# Fitting an antibody Fv to a DUF7683 domain-containing protein

The site on this DUF7683 domain-containing protein posed a mixed chemical problem. Its strands and loops presented aromatic and aliphatic side chains among charges and backbone polar groups, so a binder had to cover greasy surface without leaving buried polar atoms unpaired. All structures and binding outcomes here were predicted by computer, not measured.

Target sequence: MKIIRVLEVWEKGMEGGFVGTLPLSNELPLDFLYSLFAAEQDKPDPEMKLSYLLDEARLEALQPFVEQAVDFSQFDYILSAHGVPDYE

Starting Fv: VH: QVQLQESGPGLVKPSQTLSLTCSFSGFSLDTDDVAVGWIRQPSGKGLEWLAHINVADGAYYNPSLKSRLTISKDTSKNQVSLKITSVTAADTAVYFCAREDLEERSFDSWGQGTLVTVSS VL: DIQMTQSTSSLSASVGDRVTITCRASQSIENYLNWYQQKPGKAVKLLIYWASYLESGVPSRFSGSGSGTDYTLTISSLQQEDFATYFCQQGFHIRATFGQGTKLEIK

HC and LC denote the binder's heavy and light chains, each numbered sequentially rather than by an antibody scheme.

## CDR-L3 and CDR-H2

Trial 1 changed LC isoleucine 94 to leucine, and predicted affinity was lower than for the start. Ile94 had rested against target Glu8 and hydrogen-bonded to it through its own backbone. The leucine variant could not be placed reliably, so a need for isoleucine's branching was only an inference. Isoleucine stayed.

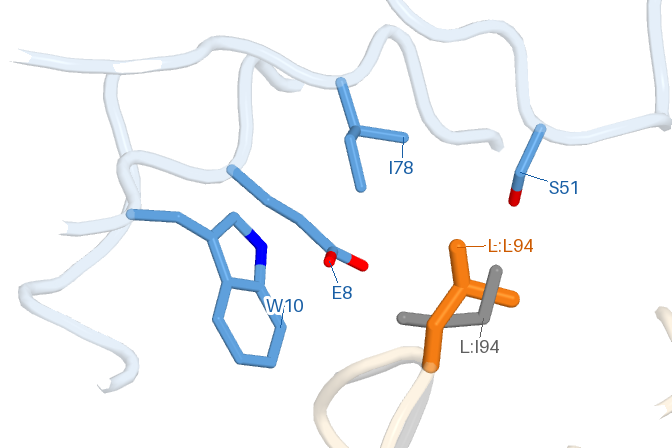
LC isoleucine 94 to leucine, with the old side chain in gray, the new one in orange, and target Glu8, Trp10, Ser51 and Ile78 in blue. These views use one predicted model apiece and draw its polar contacts as dashes; a bond that most other predictions lack is treated as absent in the text.

In trial 2, HC valine 55 to tyrosine ranked worse and was dropped. The valine, in CDR-H2, had made a nonpolar contact with target Leu50. No dependable structure emerged with tyrosine, whose ring may have been too large for the space.

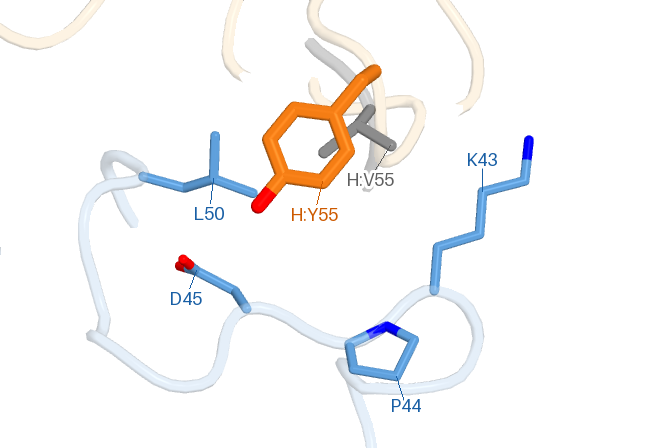
HC valine 55 to tyrosine, near target Lys43, Pro44, Asp45 and Leu50.

## CDR-L2 and CDR-H1

LC tyrosine 53 to isoleucine, in trial 3, left computed binding about the same. Either side chain lay against target Pro85, suggesting that this CDR-L2 contact needed only a nonpolar surface. Elsewhere, HC Tyr60 lost its contact with target Ile78, while HC Asp33 met target Lys49 but also approached the like charge of target Glu47. The starting design remained the best so far.

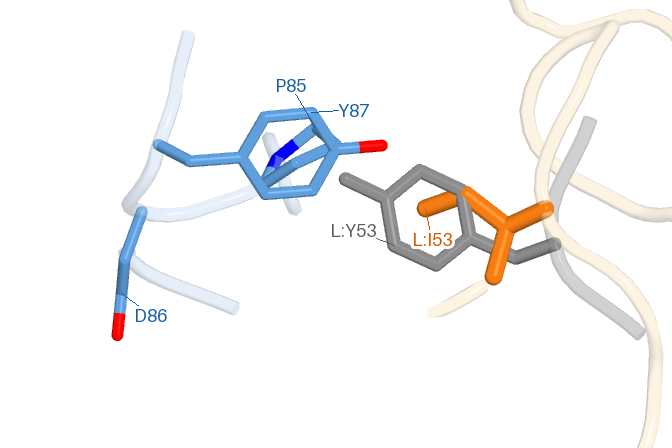
LC tyrosine 53 to isoleucine, beside target Pro85, Asp86 and Tyr87.

Trial 4 took HC aspartate 32 to glycine, and computed binding went up. The CDR-H1 aspartate had no consistent partner, whereas glycine grazed target Asp45, Lys49 and Leu50. Removing a negative charge near Asp45 may have eased repulsion, or glycine's flexibility may have let the loop settle closer. This became the best design so far, and Gly32 was carried forward.

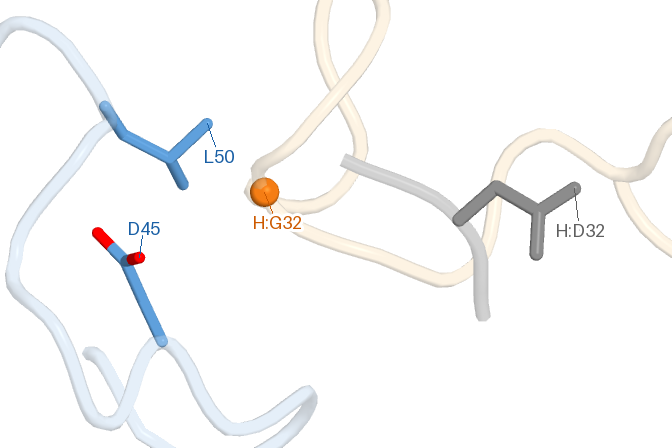
HC aspartate 32 to glycine near target Asp45 and Leu50, with the old binder laid onto the new pose.

## Around target Leu50, Ser51 and Trp10

With HC alanine 56 to tyrosine, trial 5 ranked far worse than the glycine design. The CDR-H2 alanine had only brushed target Glu40 and Leu50, and the variant had no trustworthy binding geometry. Crowding was a plausible cause, since light contact does not guarantee room for a ring. The mutation was discarded.

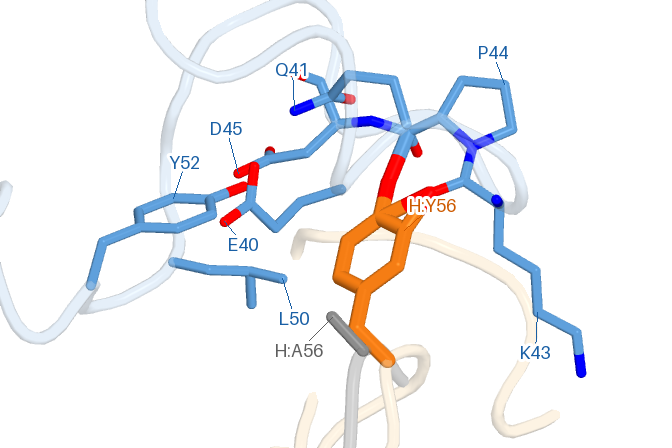
HC alanine 56 to tyrosine, with target residues including Glu40, Lys43, Leu50 and Tyr52.

Predicted affinity was also much lower in trial 6, HC asparagine 54 to serine. Asn54 had leaned on target Leu50, and the shorter serine perhaps failed to reach it or to support the loop's shape. The modelled complex was too uncertain to tell, and asparagine was retained.

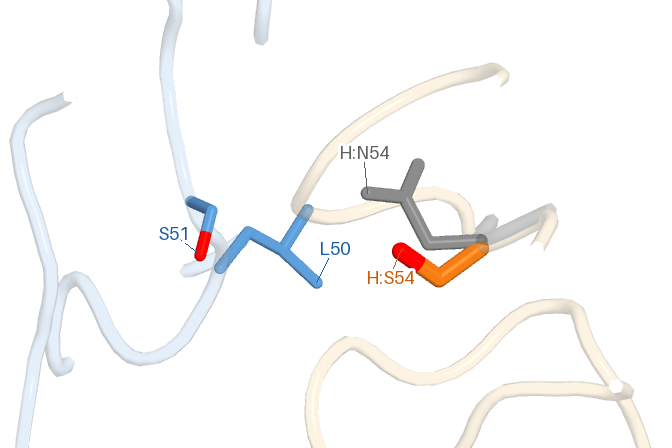
HC asparagine 54 to serine near target Leu50 and Ser51, with the variant laid onto the earlier design's pose.

Trial 7 changed HC tyrosine 60 to alanine, and computed binding went down sharply. In the best design so far, this CDR-H2 tyrosine hydrogen-bonded to the backbone of target Ser51. Alanine gave no reliable placement and was rejected. Because it removed both ring and hydroxyl, this trial alone could not separate their roles.

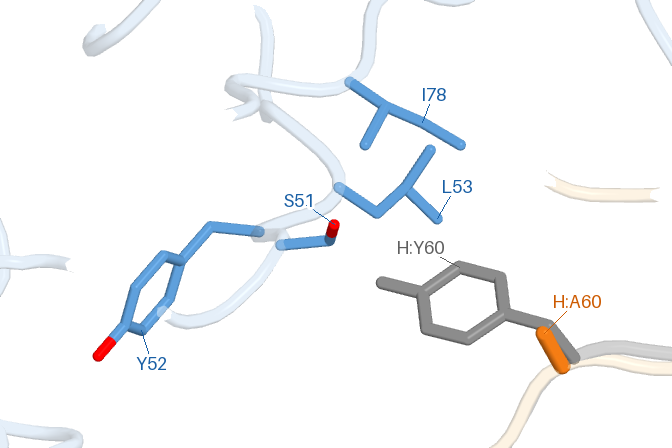
HC tyrosine 60 to alanine, laid onto the earlier design's pose, with target Ser51, Tyr52, Leu53 and Ile78.

The trial 8 variant, LC arginine 95 to asparagine, was predicted to bind far more weakly. From CDR-L3, arginine had lain against target Trp10 and hydrogen-bonded to the backbone of target Gly16. Asparagine probably lacked the reach to do both, although its contacts could not be modelled with confidence. Arginine stayed.

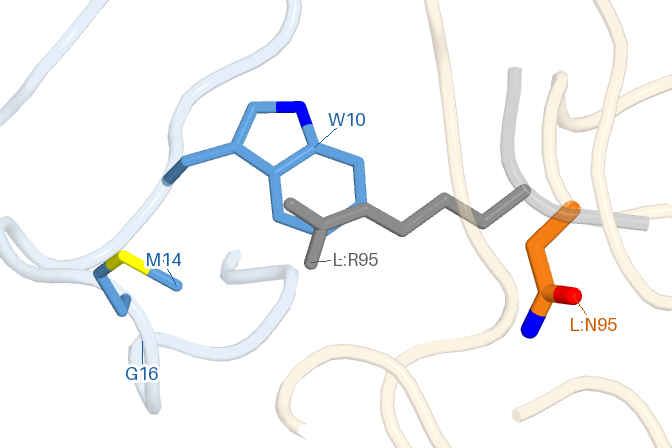
LC arginine 95 to asparagine, beside target Trp10, Met14 and Gly16.

Trial 9 combined HC valine 55 to alanine with HC tyrosine 60 to tryptophan, and it ranked far better. Valine had been touching target Lys43 and Leu50, while alanine only skimmed Lys43. Tryptophan replaced the hydrogen bond to target Ser51 with packing against that residue. Meanwhile, LC Asp1 gained contact with target Trp10, and LC His93 lost contact with target Glu8.

Read alongside trial 7, this suggested that aromatic bulk mattered more than the hydroxyl at HC position 60. Neither mutation was tested alone, however, so the credit belonged to the pair. Both entered the best design so far.

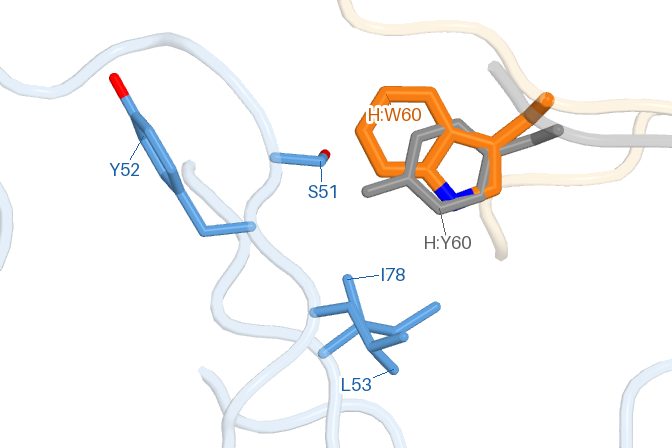
HC tyrosine 60 to tryptophan, with target Ser51, Tyr52, Leu53 and Ile78.

In trial 10, LC histidine 93 to threonine left predicted affinity essentially unchanged. Threonine preserved this CDR-L3 position's contacts with target Trp10 and Phe18, so a ring appeared unnecessary there. HC Pro63 lost contact with target Glu15 at no evident cost. Histidine was kept.

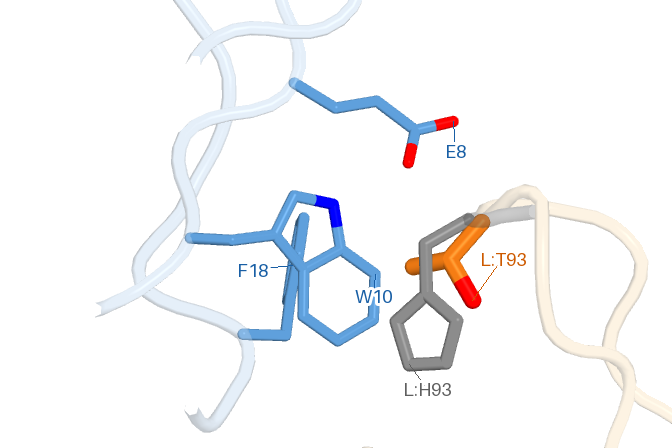
LC histidine 93 to threonine, near target Glu8, Trp10 and Phe18.

## The heavy-chain loops near target Met1 and Lys49

Trial 11, HC glutamate 104 to isoleucine, was predicted to bind more tightly. The CDR-H3 glutamate had hardly reached target Met1, whereas isoleucine settled against it, plausibly a better match for methionine's nonpolar side chain. Its neighbours gained as well: HC Glu103 met target Ile3, and HC Arg105 hydrogen-bonded to target Ser51. Although HC Asp33 lost a salt bridge to target Lys49, this became the best design so far.

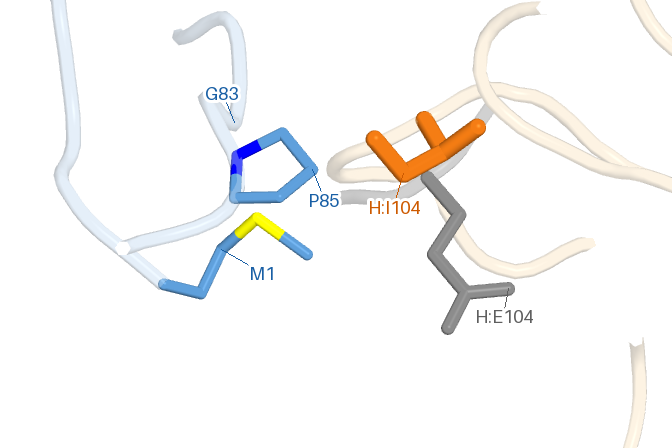
HC glutamate 104 to isoleucine, with target Met1, Gly83 and Pro85.

Trial 12 paired HC threonine 31 to glutamate with HC asparagine 54 to aspartate and ranked about level. Threonine's faint contact with target Pro44 gave way to a glutamate with no regular partner, while aspartate still rested on target Leu50. Unlike serine, aspartate closely matches asparagine's shape, which may explain the tolerance, though the mutations could have offset each other. Neither was adopted.

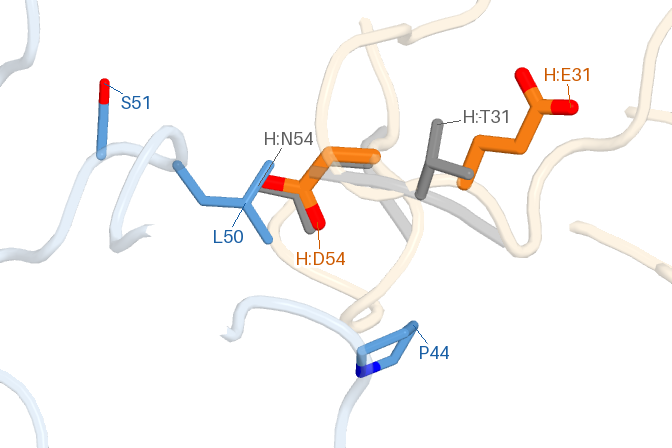
HC asparagine 54 to aspartate and threonine 31 to glutamate, with target Pro44, Leu50 and Ser51.

Computed binding held steady in trial 13, HC aspartate 33 to glutamate. The longer CDR-H1 side chain turned a marginal contact with target Lys49 into packing and a salt bridge. The contacts alone did not explain the flat result, but the cost of desolvating and ordering charged side chains can cancel their attraction. Aspartate remained.

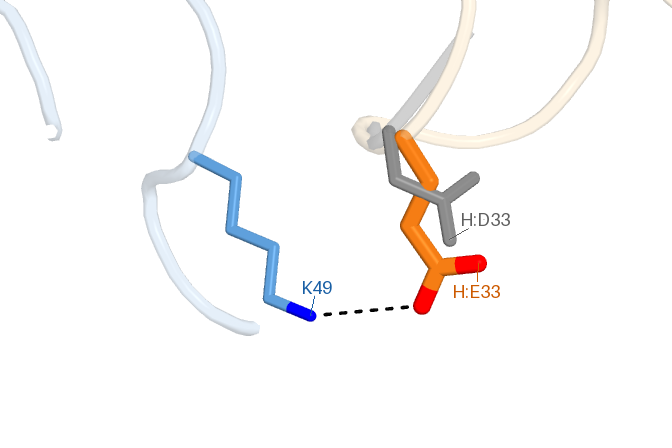
HC aspartate 33 to glutamate, beside target Lys49.

Trial 14 changed HC isoleucine 104 to tryptophan, with no appreciable shift in predicted affinity. The ring kept target Met1 and extended to Gly83, Val84 and Pro85, but HC Glu103 lost its packing against target Ile3, as did LC Tyr32 against target Gly83. The gains and losses may have balanced, and isoleucine stayed.

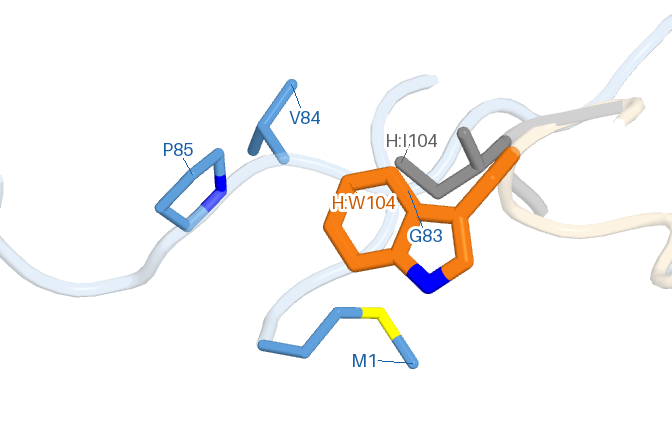
HC isoleucine 104 to tryptophan, with target Met1, Gly83, Val84 and Pro85.

## CDR-L3 at the aromatic patch

LC histidine 93 to phenylalanine ranked far lower in trial 15 and was rejected. Histidine had touched target Trp10 and Phe18, whereas phenylalanine touched Glu8 and Phe18. LC Asp1 also lost Trp10, LC Phe92 lost Phe18, and HC Glu103 lost target Ile3. Since threonine had been tolerated, the larger, wholly nonpolar ring probably disturbed the surrounding fit.

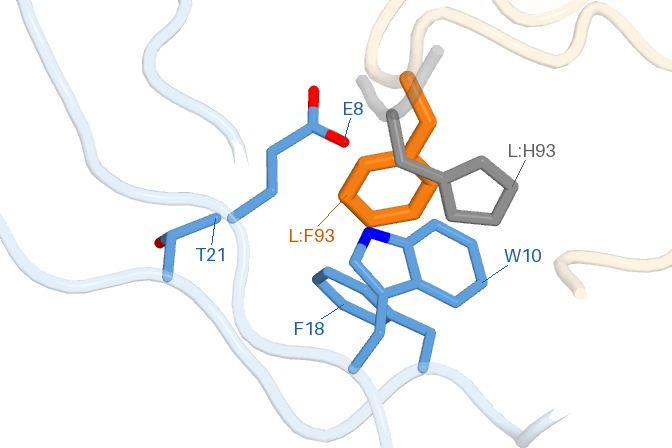
LC histidine 93 to phenylalanine, near target Glu8, Trp10, Phe18 and Thr21.

## The whole interface

The best design overall came from trial 11 and ranked far better than the start. Its mutations were all in HC: aspartate 32 to glycine, valine 55 to alanine, tyrosine 60 to tryptophan and glutamate 104 to isoleucine.

Final Fv: VH: QVQLQESGPGLVKPSQTLSLTCSFSGFSLDTGDVAVGWIRQPSGKGLEWLAHINAADGAWYNPSLKSRLTISKDTSKNQVSLKITSVTAADTAVYFCAREDLEIRSFDSWGQGTLVTVSS VL: DIQMTQSTSSLSASVGDRVTITCRASQSIENYLNWYQQKPGKAVKLLIYWASYLESGVPSRFSGSGSGTDYTLTISSLQQEDFATYFCQQGFHIRATFGQGTKLEIK

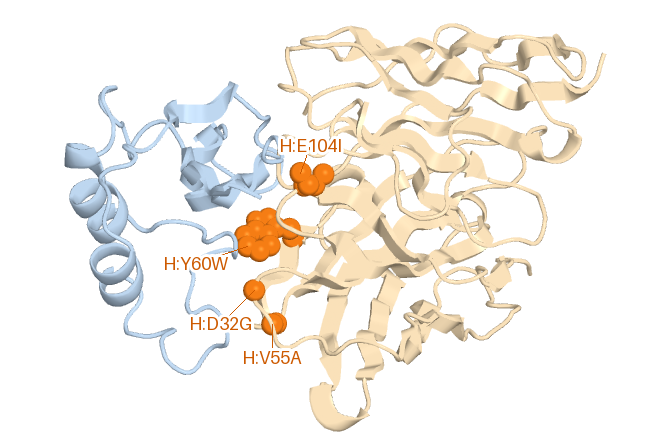
The final complex, with the target in pale blue, the binder in pale orange and side chains that differ from the start as orange spheres.

In this confidently modelled complex, HC Glu103 and Arg105 formed salt bridges with target Lys49 and Glu8, respectively. LC Phe92 covered target Phe18, Thr21 and His82, LC Tyr32 met target His82 and Gly83, and LC Trp50 lay against target Pro85. These binder positions were never varied, so their importance was inferred from structure alone.

On HC, the predictions favored glycine at 32, whose backbone hydrogen-bonded to that of target Pro44, and a nonpolar side chain at 104 against target Met1. In CDR-H2 they favored an asparagine-shaped residue at 54 against target Leu50, small residues at 55 and 56, and a large aromatic at 60 over target Ser51 and Ile78. On LC, they favored a modest polar residue at 93 touching target Trp10 and Phe18, isoleucine at 94, and arginine's reach at 95.

They disfavored bulky rings at HC 55, HC 56 and LC 93, along with shortening HC 54, HC 60 or LC 95. An added salt bridge or a broader contact did not by itself raise predicted affinity.